# Substitutions in a minibinder against SdhE

The target is the FAD assembly factor SdhE from Alphaproteobacteria.

Target sequence: MDQETRKKLHYRAWHRGTREADMMVGGFFDTYSSNWDADQITWFERLLMEQDVDIMGWAMGTINVPSSFEGDMMNLFKRLDFIKLVDELQNISKD

Starting minibinder sequence: SVKYSPEEIAEYRRKTRFLRRLIRDLVRELRELRRSGGASEEELERVRGSIRFLRGVLRQLVRRFAGQEEVRDLNRRYRKFLREVRRVL

Predicted structure:
Amino acid sequence: MDQETRKKLHYRAWHRGTREADMMVGGFFDTYSSNWDADQITWFERLLMEQDVDIMGWAMGTINVPSSFEGDMMNLFKRLDFIKLVDELQNISKD
Amino acid sequence: SVKYSPEEIAEYRRKTRFLRRLIRDLVRELRELRRSGGASEEELERVRGSIRFLRGVLRQLVRRFAGQEEVRDLNRRYRKFLREVRRVL
Repeated sequence: MDQETRKKLHYRAWHRGTREADMMVGGFFDTYSSNWDADQITWFERLLMEQDVDIMGWAMGTINVPSSFEGDMMNLFKRLDFIKLVDELQNISKD
Repeated sequence: SVKYSPEEIAEYRRKTRFLRRLIRDLVRELRELRRSGGASEEELERVRGSIRFLRGVLRQLVRRFAGQEEVRDLNRRYRKFLREVRRVL
């Protein structure tokens, strides 16, 4: 991914308008995007066009994932393992 | 499988921990906005809406894992948390 595209996607991922969406979408981008190919970038660009409540429901498994988003990228997003890294960097309180 | 795999349990723990943290932060924000007296009704409802949505997601996950022994004590704590959050709304 070239530097200009990376800056654009990073901005869009972290400026969703709610903290929860920023952390999920932005955190996913920051954790996994470094070696994305063109298809993975396109998948993520399509994700950015969707409503945050739908994105979060898909990731949490409370809303059925549309067939157009099914696949390895959505399975990776649903792992939600990238939030833990953000919490560790911020020295969060437990409970 | 019969119930949930170890990986599915690990995902559940990560998802529910994230949801609890977000809800706690939003409840704190809601309480601050109420105390300040300067928040618009629109602003209050946006925060309540986010809390209500995230609480709903957490509740569904806890229900899905209700029969899983590995998370029985955790689920008990989340059910208590969910009731406490409802009272704030």

All structures and outcomes here come from computer predictions of the binding interface, not from measurements.

## Around the target's methionines and Leu85

What does Arg21Tyr do in the binder's first helix?

Prediction: Computed binding goes up sharply. In the starting design, binder Arg21 rests against target Ile92 but sits close to target Arg19, another positive charge. Tyr21 instead lies against target Met23 and Leu85, and binder Arg17 and Leu61 pick up contacts with target Leu85 and Met60, respectively. The gain probably reflects both relief from charge repulsion and a ring covering nonpolar surface. This variant becomes the running best.

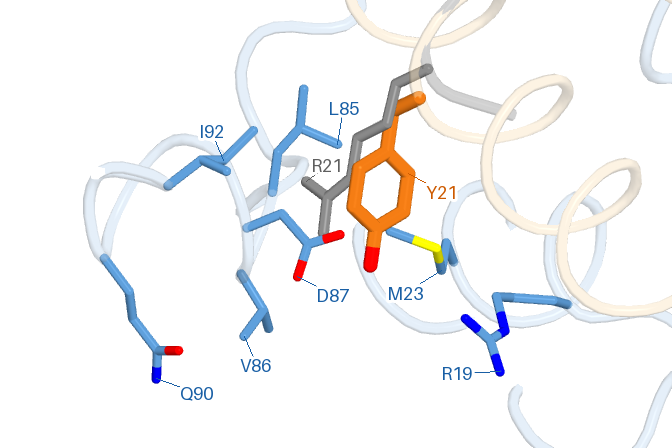
Arg21Tyr, with the old side chain in gray, the new one in orange, and target residues including Arg19, Met23, Leu85 and Ile92 in blue. These views use one predicted model apiece and draw its polar contacts as dashes; only those that persist from model to model count as bonds in the text.

How does Leu61Ile fare in the binder's second helix?

Prediction: The substitution is predicted to be tolerated, with about the same binding as the running best. Leucine and isoleucine both touch target Met60, so this contact seems indifferent to where the side chain branches. Leu61 stays.

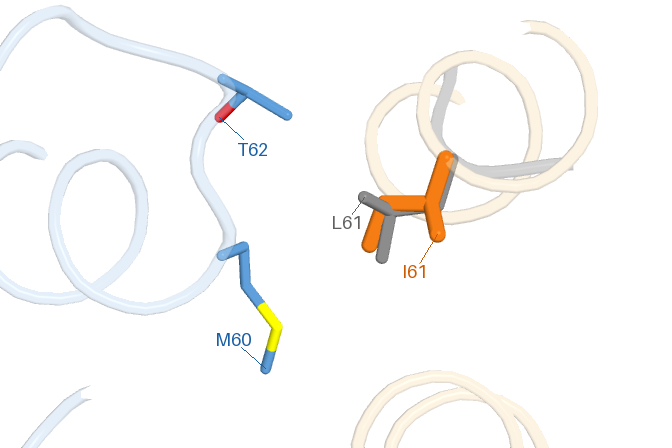
Leu61Ile beside target Met60 and Thr62.

What happens with Phe18Met, in the binder's first helix?

Prediction: This variant is expected to be a far weaker binder. Binder Phe18 sits among target Glu20, Met23, Met24, Met60, Leu80, Ile83 and Leu85, a largely hydrophobic pocket. With methionine, the binder cannot be placed reliably on the target, so its new contacts are unknown. A flexible chain may fill the pocket less well than a broad, rigid ring. The running best keeps Phe18.

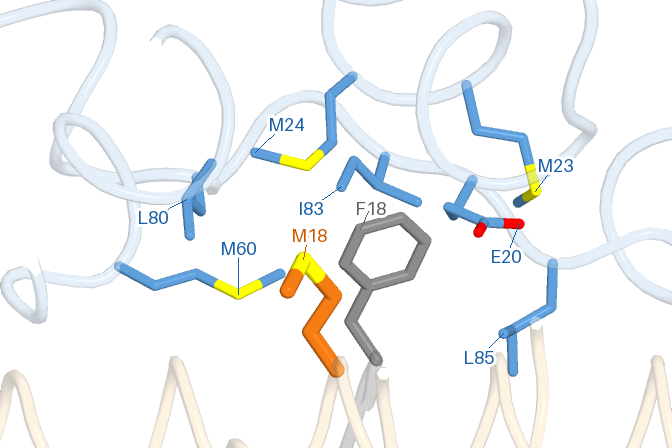
Phe18Met with target residues including Met23, Met24, Met60, Leu80 and Ile83.

What is the effect of Arg20Thr on the same helix?

Prediction: Computed binding is essentially unchanged. Binder Arg20 forms a salt bridge with target Glu88, whereas the shorter threonine makes no consistent contact with the target. The bridge apparently adds little, as is common when water competes for both charges. The running best is left as it is.

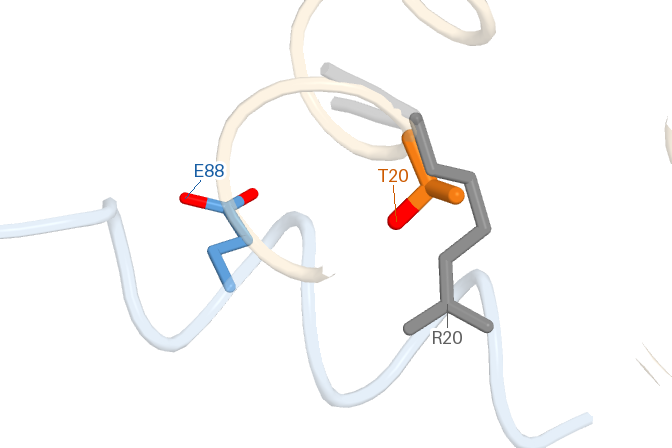
Arg20Thr and target Glu88.

## Facing target Met56, Met23 and Glu20

How does the design respond to Phe53Trp in its second helix?

Prediction: The substitution is predicted to be highly damaging. Binder Phe53 lies against target Val53 and Met56, while tryptophan keeps only Met56. The whole binder shifts, and among other changes its Phe18 leaves target Glu20 and Met23 and meets Phe82. The larger ring may be unable to fit without displacing the first helix too. Phe53 is retained.

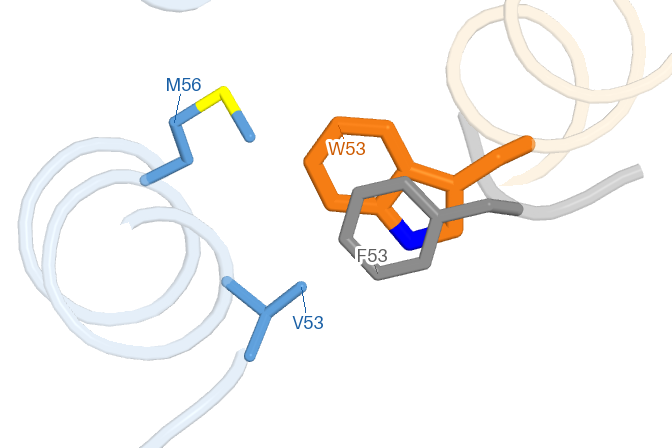
Phe53Trp next to target Val53 and Met56.

What follows from Tyr21Leu in the binder's first helix?

Prediction: Computed binding goes down steeply. Leucine preserves the tyrosine's contact with target Leu85 but loses Met23. Binder Glu11, Phe18 and Leu61 also lose contacts, and new polar links from binder Glu29 to target Arg19 and from binder Ser50 to target Glu20 do not compensate. Since leucine is also uncharged, tyrosine's advantage likely depends on the reach of its ring as well as its neutrality. Tyr21 stays.

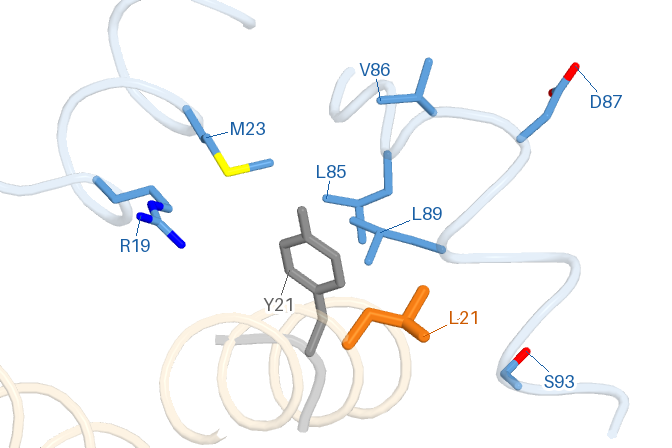
Tyr21Leu with target residues including Arg19, Met23 and Leu85.

And Leu22Tyr, at the next binder position?

Prediction: It is predicted to weaken binding greatly. Both side chains touch target Glu20, but with tyrosine, binder Phe18 loses target Met23 and gains Met56, and binder Glu11 parts from target Arg79. Extra bulk here may disturb the seating of Phe18, one helical turn away. The substitution is not carried forward.

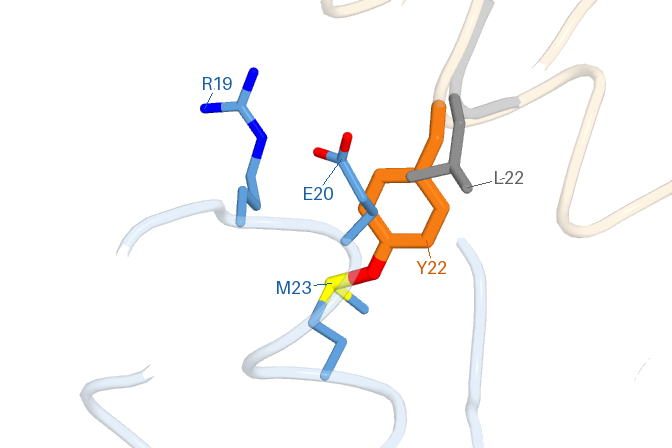
Leu22Tyr near target Arg19, Glu20 and Met23.

## Along target Ala59 to Thr62

What does Lys15Phe do in the binder's first helix?

Prediction: A much weaker binder is expected. Binder Lys15 hydrogen-bonds to the backbone of target Ala59 and lies along Met60 and Leu80. Lysine suits such a site because it combines a nonpolar stem with a hydrogen-bond donor at its tip. Phenylalanine lacks that donor, which may explain the loss, though the variant yields no dependable bound structure to inspect. Lys15 remains.

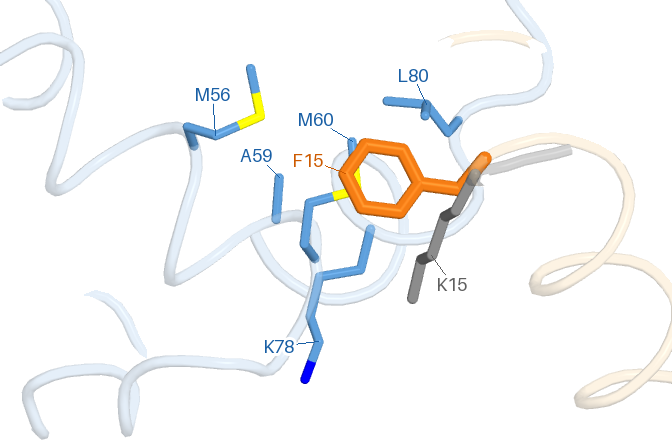
Lys15Phe, overlaid on the earlier design's pose, with target residues including Ala59, Met60 and Leu80.

How does Gln60Leu turn out in the binder's second helix?

Prediction: It is predicted to be very harmful. Glutamine and leucine both rest on target Thr62, and the contact that disappears is between binder Leu61 and target Met60. A polar amide may suit this loop better, but the contacts do not explain so large a drop. Gln60 is kept.

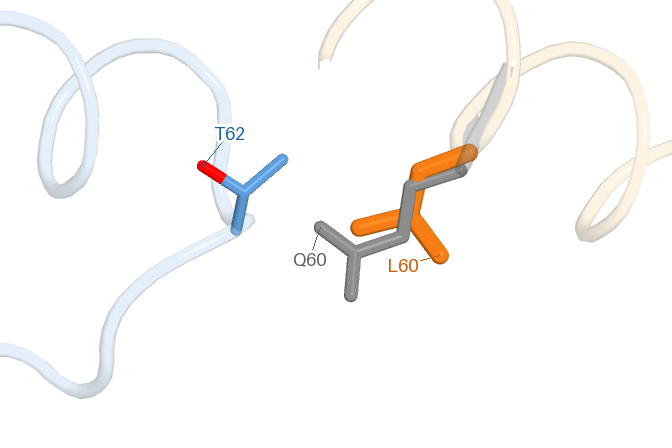
Gln60Leu beside target Thr62.

What about Arg64His, one turn farther along that helix?

Prediction: Computed binding goes down. Binder Arg64 donates a hydrogen bond to the backbone of target Gly61, while histidine finds no lasting partner, probably because it is too short to reach the loop. Elsewhere, binder Asp25 comes near the like-charged target Asp87, and binder Phe18 loses target Glu20. The running best retains Arg64.

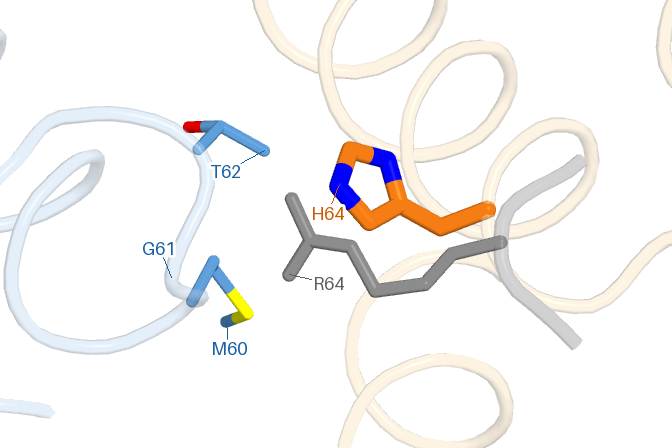
Arg64His with target Met60, Gly61 and Thr62.

What comes of Val57Ile, also in the binder's second helix?

Prediction: The substitution is predicted to strengthen binding. Binder Val57 touches target Met60, and isoleucine holds that contact while extending to Thr62, although binder Leu61 loses its own contact with Met60. The added carbon plausibly fills a little more space while keeping the surroundings of the methionine nonpolar. Ile57 joins Tyr21 in the running best.

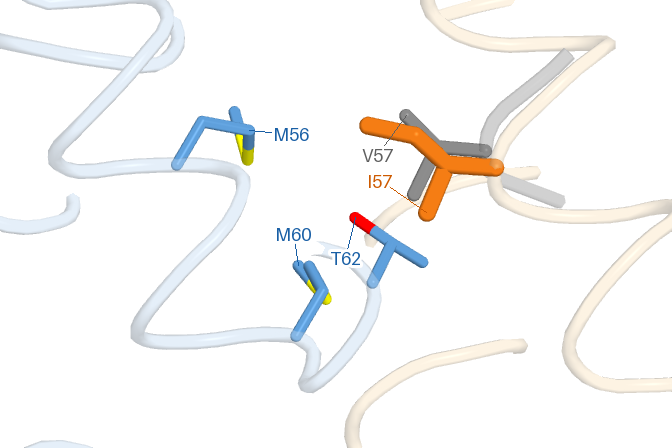
Val57Ile near target Met56, Met60 and Thr62.

## Target Arg79 and the pocket beside Leu80

How does Phe18Leu in the binder compare with the running best?

Prediction: Computed binding falls a long way. Leucine still reaches target Met60, Leu80 and Ile83, but gives up the ring's contacts with Glu20, Met23 and Met24. Binder Glu7 and Glu11 also let go of target Arg79, and new contacts from binder Leu22, Glu29 and Ser50 fail to make up the difference. Hydrophobicity alone seems insufficient when the side chain spans only part of the pocket. Phe18 stays.

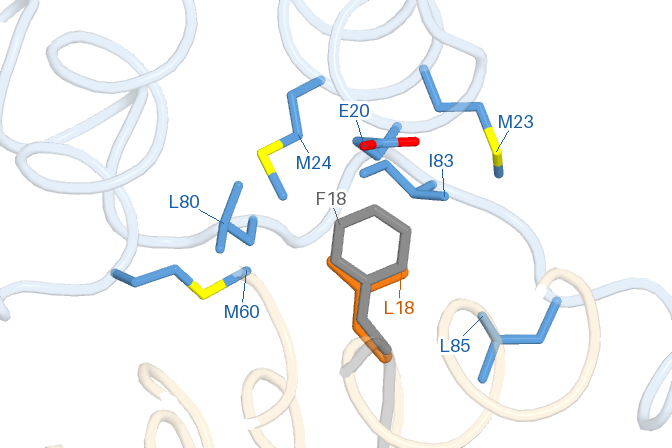
Phe18Leu among target residues including Glu20, Met23, Met24, Met60, Leu80 and Ile83.

What does the charge reversal Arg14Glu do in the binder's first helix?

Prediction: It is predicted to be severely damaging. Binder Arg14 hydrogen-bonds to the backbone of target Arg79 and lies against Asp81. Glutamate only grazes Arg79, and the salt bridge from binder Glu7 to that residue disappears. The likely trouble is that a carboxylate cannot donate the backbone hydrogen bond and is a poor neighbor for the acidic Asp81. Arg14 is retained.

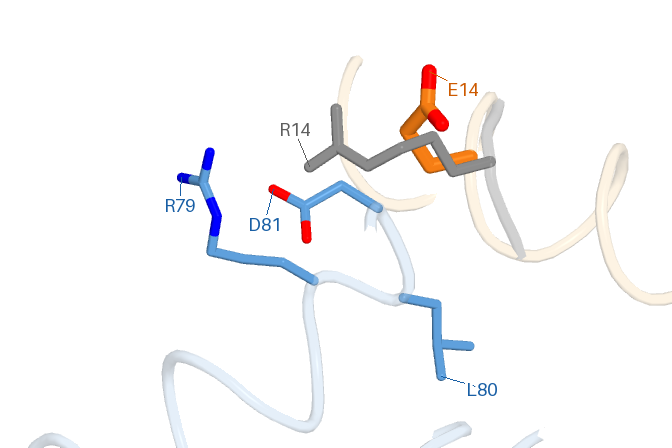
Arg14Glu with target Arg79, Leu80 and Asp81.

And Arg14Asp, with a shorter acid at that position?

Prediction: This variant is also expected to be a far weaker binder. Aspartate forms a salt bridge with target Arg79, but the backbone hydrogen bond and the Asp81 contact are gone. The binder shifts, separating its Glu7 from target Arg79, its Arg17 from Leu85 and its Phe18 from Glu20. Both trials suggest that arginine's hold on this loop matters more than offering Arg79 an opposite charge from here. Arg14 again stays.

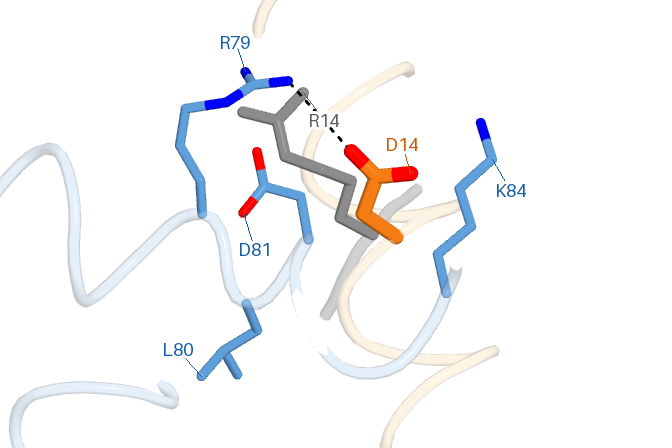
Arg14Asp with target Arg79, Leu80, Asp81 and Lys84.

## Target Met60 and the surrounding surface

What is the outcome of Ile57Lys in the binder's second helix?

Prediction: It is predicted to weaken binding drastically. Binder Ile57 nestles against target Met60 and Thr62, whereas the lysine variant has no trustworthy placement on the target. Burying a charge against methionine would be costly, a plausible reason why valine and isoleucine both fare better. Ile57 remains.

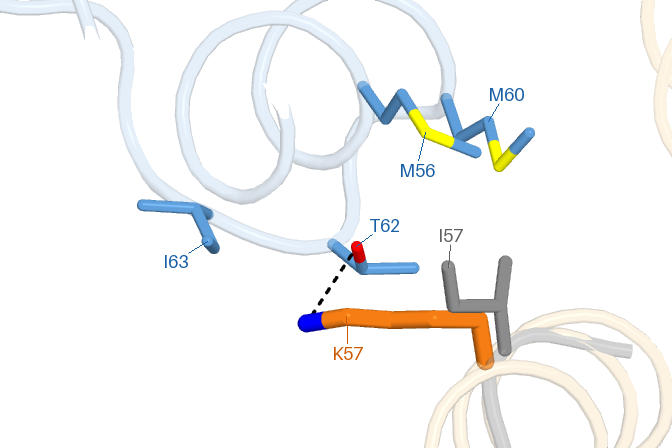
Ile57Lys near target Met56, Met60, Thr62 and Ile63.

How does the binder fare with Phe18His?

Prediction: Computed binding drops sharply. Binder Phe18 spans the pocket from target Met23 and Met24 to Leu80 and Ile83, but with histidine the bound arrangement is too uncertain to describe. Histidine is aromatic, yet smaller and more polar. Together with the methionine and leucine trials, this suggests that the pocket needs both breadth and nonpolar character. Phe18 is kept.

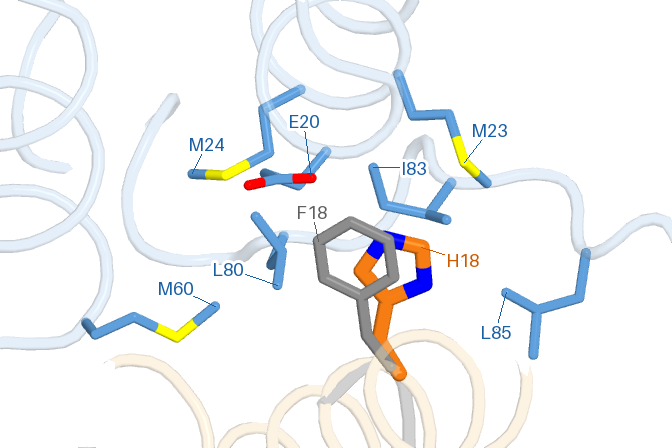
Phe18His, superimposed on the earlier design's pose, with target residues including Met23, Met24, Met60 and Leu80.

What does Phe53Val do in the binder's second helix?

Prediction: The substitution is predicted to be harmful. The ring's contacts with target Val53 and Met56 vanish, and the new valine makes no stable ones of its own. A salt bridge appears between binder Arg20 and target Asp95 without offsetting the loss. With valine apparently too short and tryptophan too bulky, phenylalanine looks well sized for this patch, and it stays.

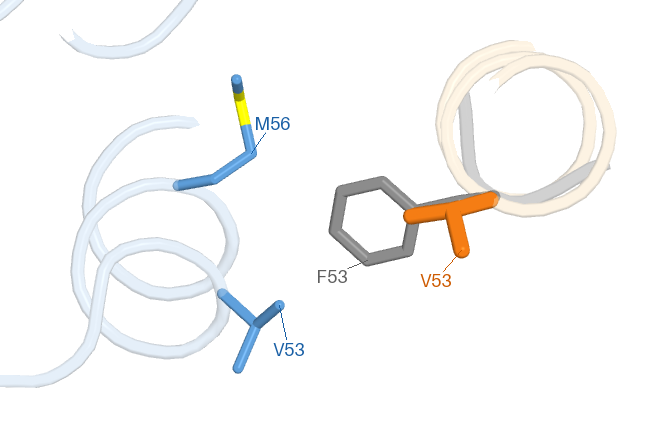
Phe53Val in the binder, opposite target Val53 and Met56.

What happens with Leu22Val in the binder's first helix?

Prediction: This variant is expected to be a stronger binder. Valine touches target Glu20 just as leucine does, so the contacts alone do not account for the gain. A compact side chain may let the helix settle more comfortably, which would also fit the large loss with tyrosine. Val22 enters the running best.

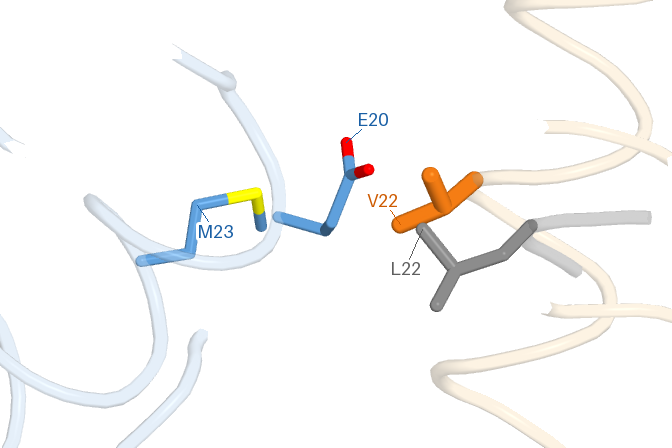
Leu22Val beside target Glu20 and Met23.

## The interface as a whole

The overall best design carries Arg21Tyr, Leu22Val and Val57Ile. It is expected to be a far stronger binder than the starting design, and its interface is predicted with confidence.

Final minibinder sequence: SVKYSPEEIAEYRRKTRFLRYVIRDLVRELRELRRSGGASEEELERVRGSIRFLRGILRQLVRRFAGQEEVRDLNRRYRKFLREVRRVL

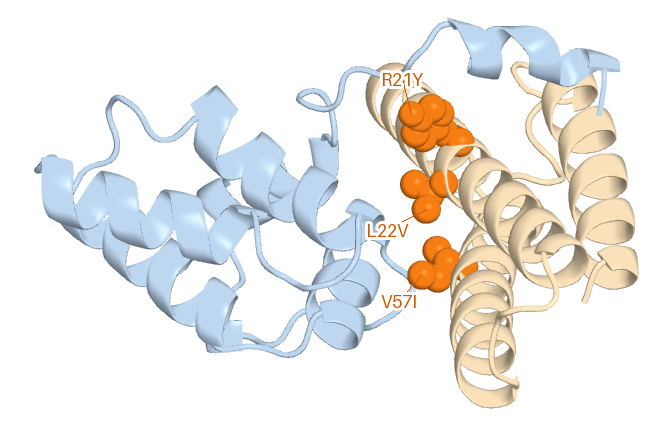
The final complex, with the target in pale blue, the binder in pale orange, and side chains that differ from the start as orange spheres.

What does SdhE want from a binder?

The predictions favor a closely fitted hydrophobic center. Binder Phe18 fills the pocket lined by target Met23, Met24, Met60, Leu80 and Ile83, and binder Tyr21 spans target Met23 and Leu85. Around them, the preferred binder residues are a compact valine at 22, phenylalanine at 53 against target Val53 and Met56, and isoleucine at 57 against target Met60.

They also favor long hydrogen-bond donors that reach the target's backbone: binder Arg14 to Arg79, Lys15 to Ala59, and Arg64 to Gly61. Glutamine is preferred to leucine at binder position 60, while positions 20 and 61 each tolerate the substitution tried.

On the binder, the predictions argue against smaller or more polar side chains at 18, arginine or leucine at 21, a bulky ring at 15 or 22, a marked change of size at 53, an acid at 14, and a positive charge at 57. A new salt bridge is not expected to make up for lost packing or a lost backbone hydrogen bond.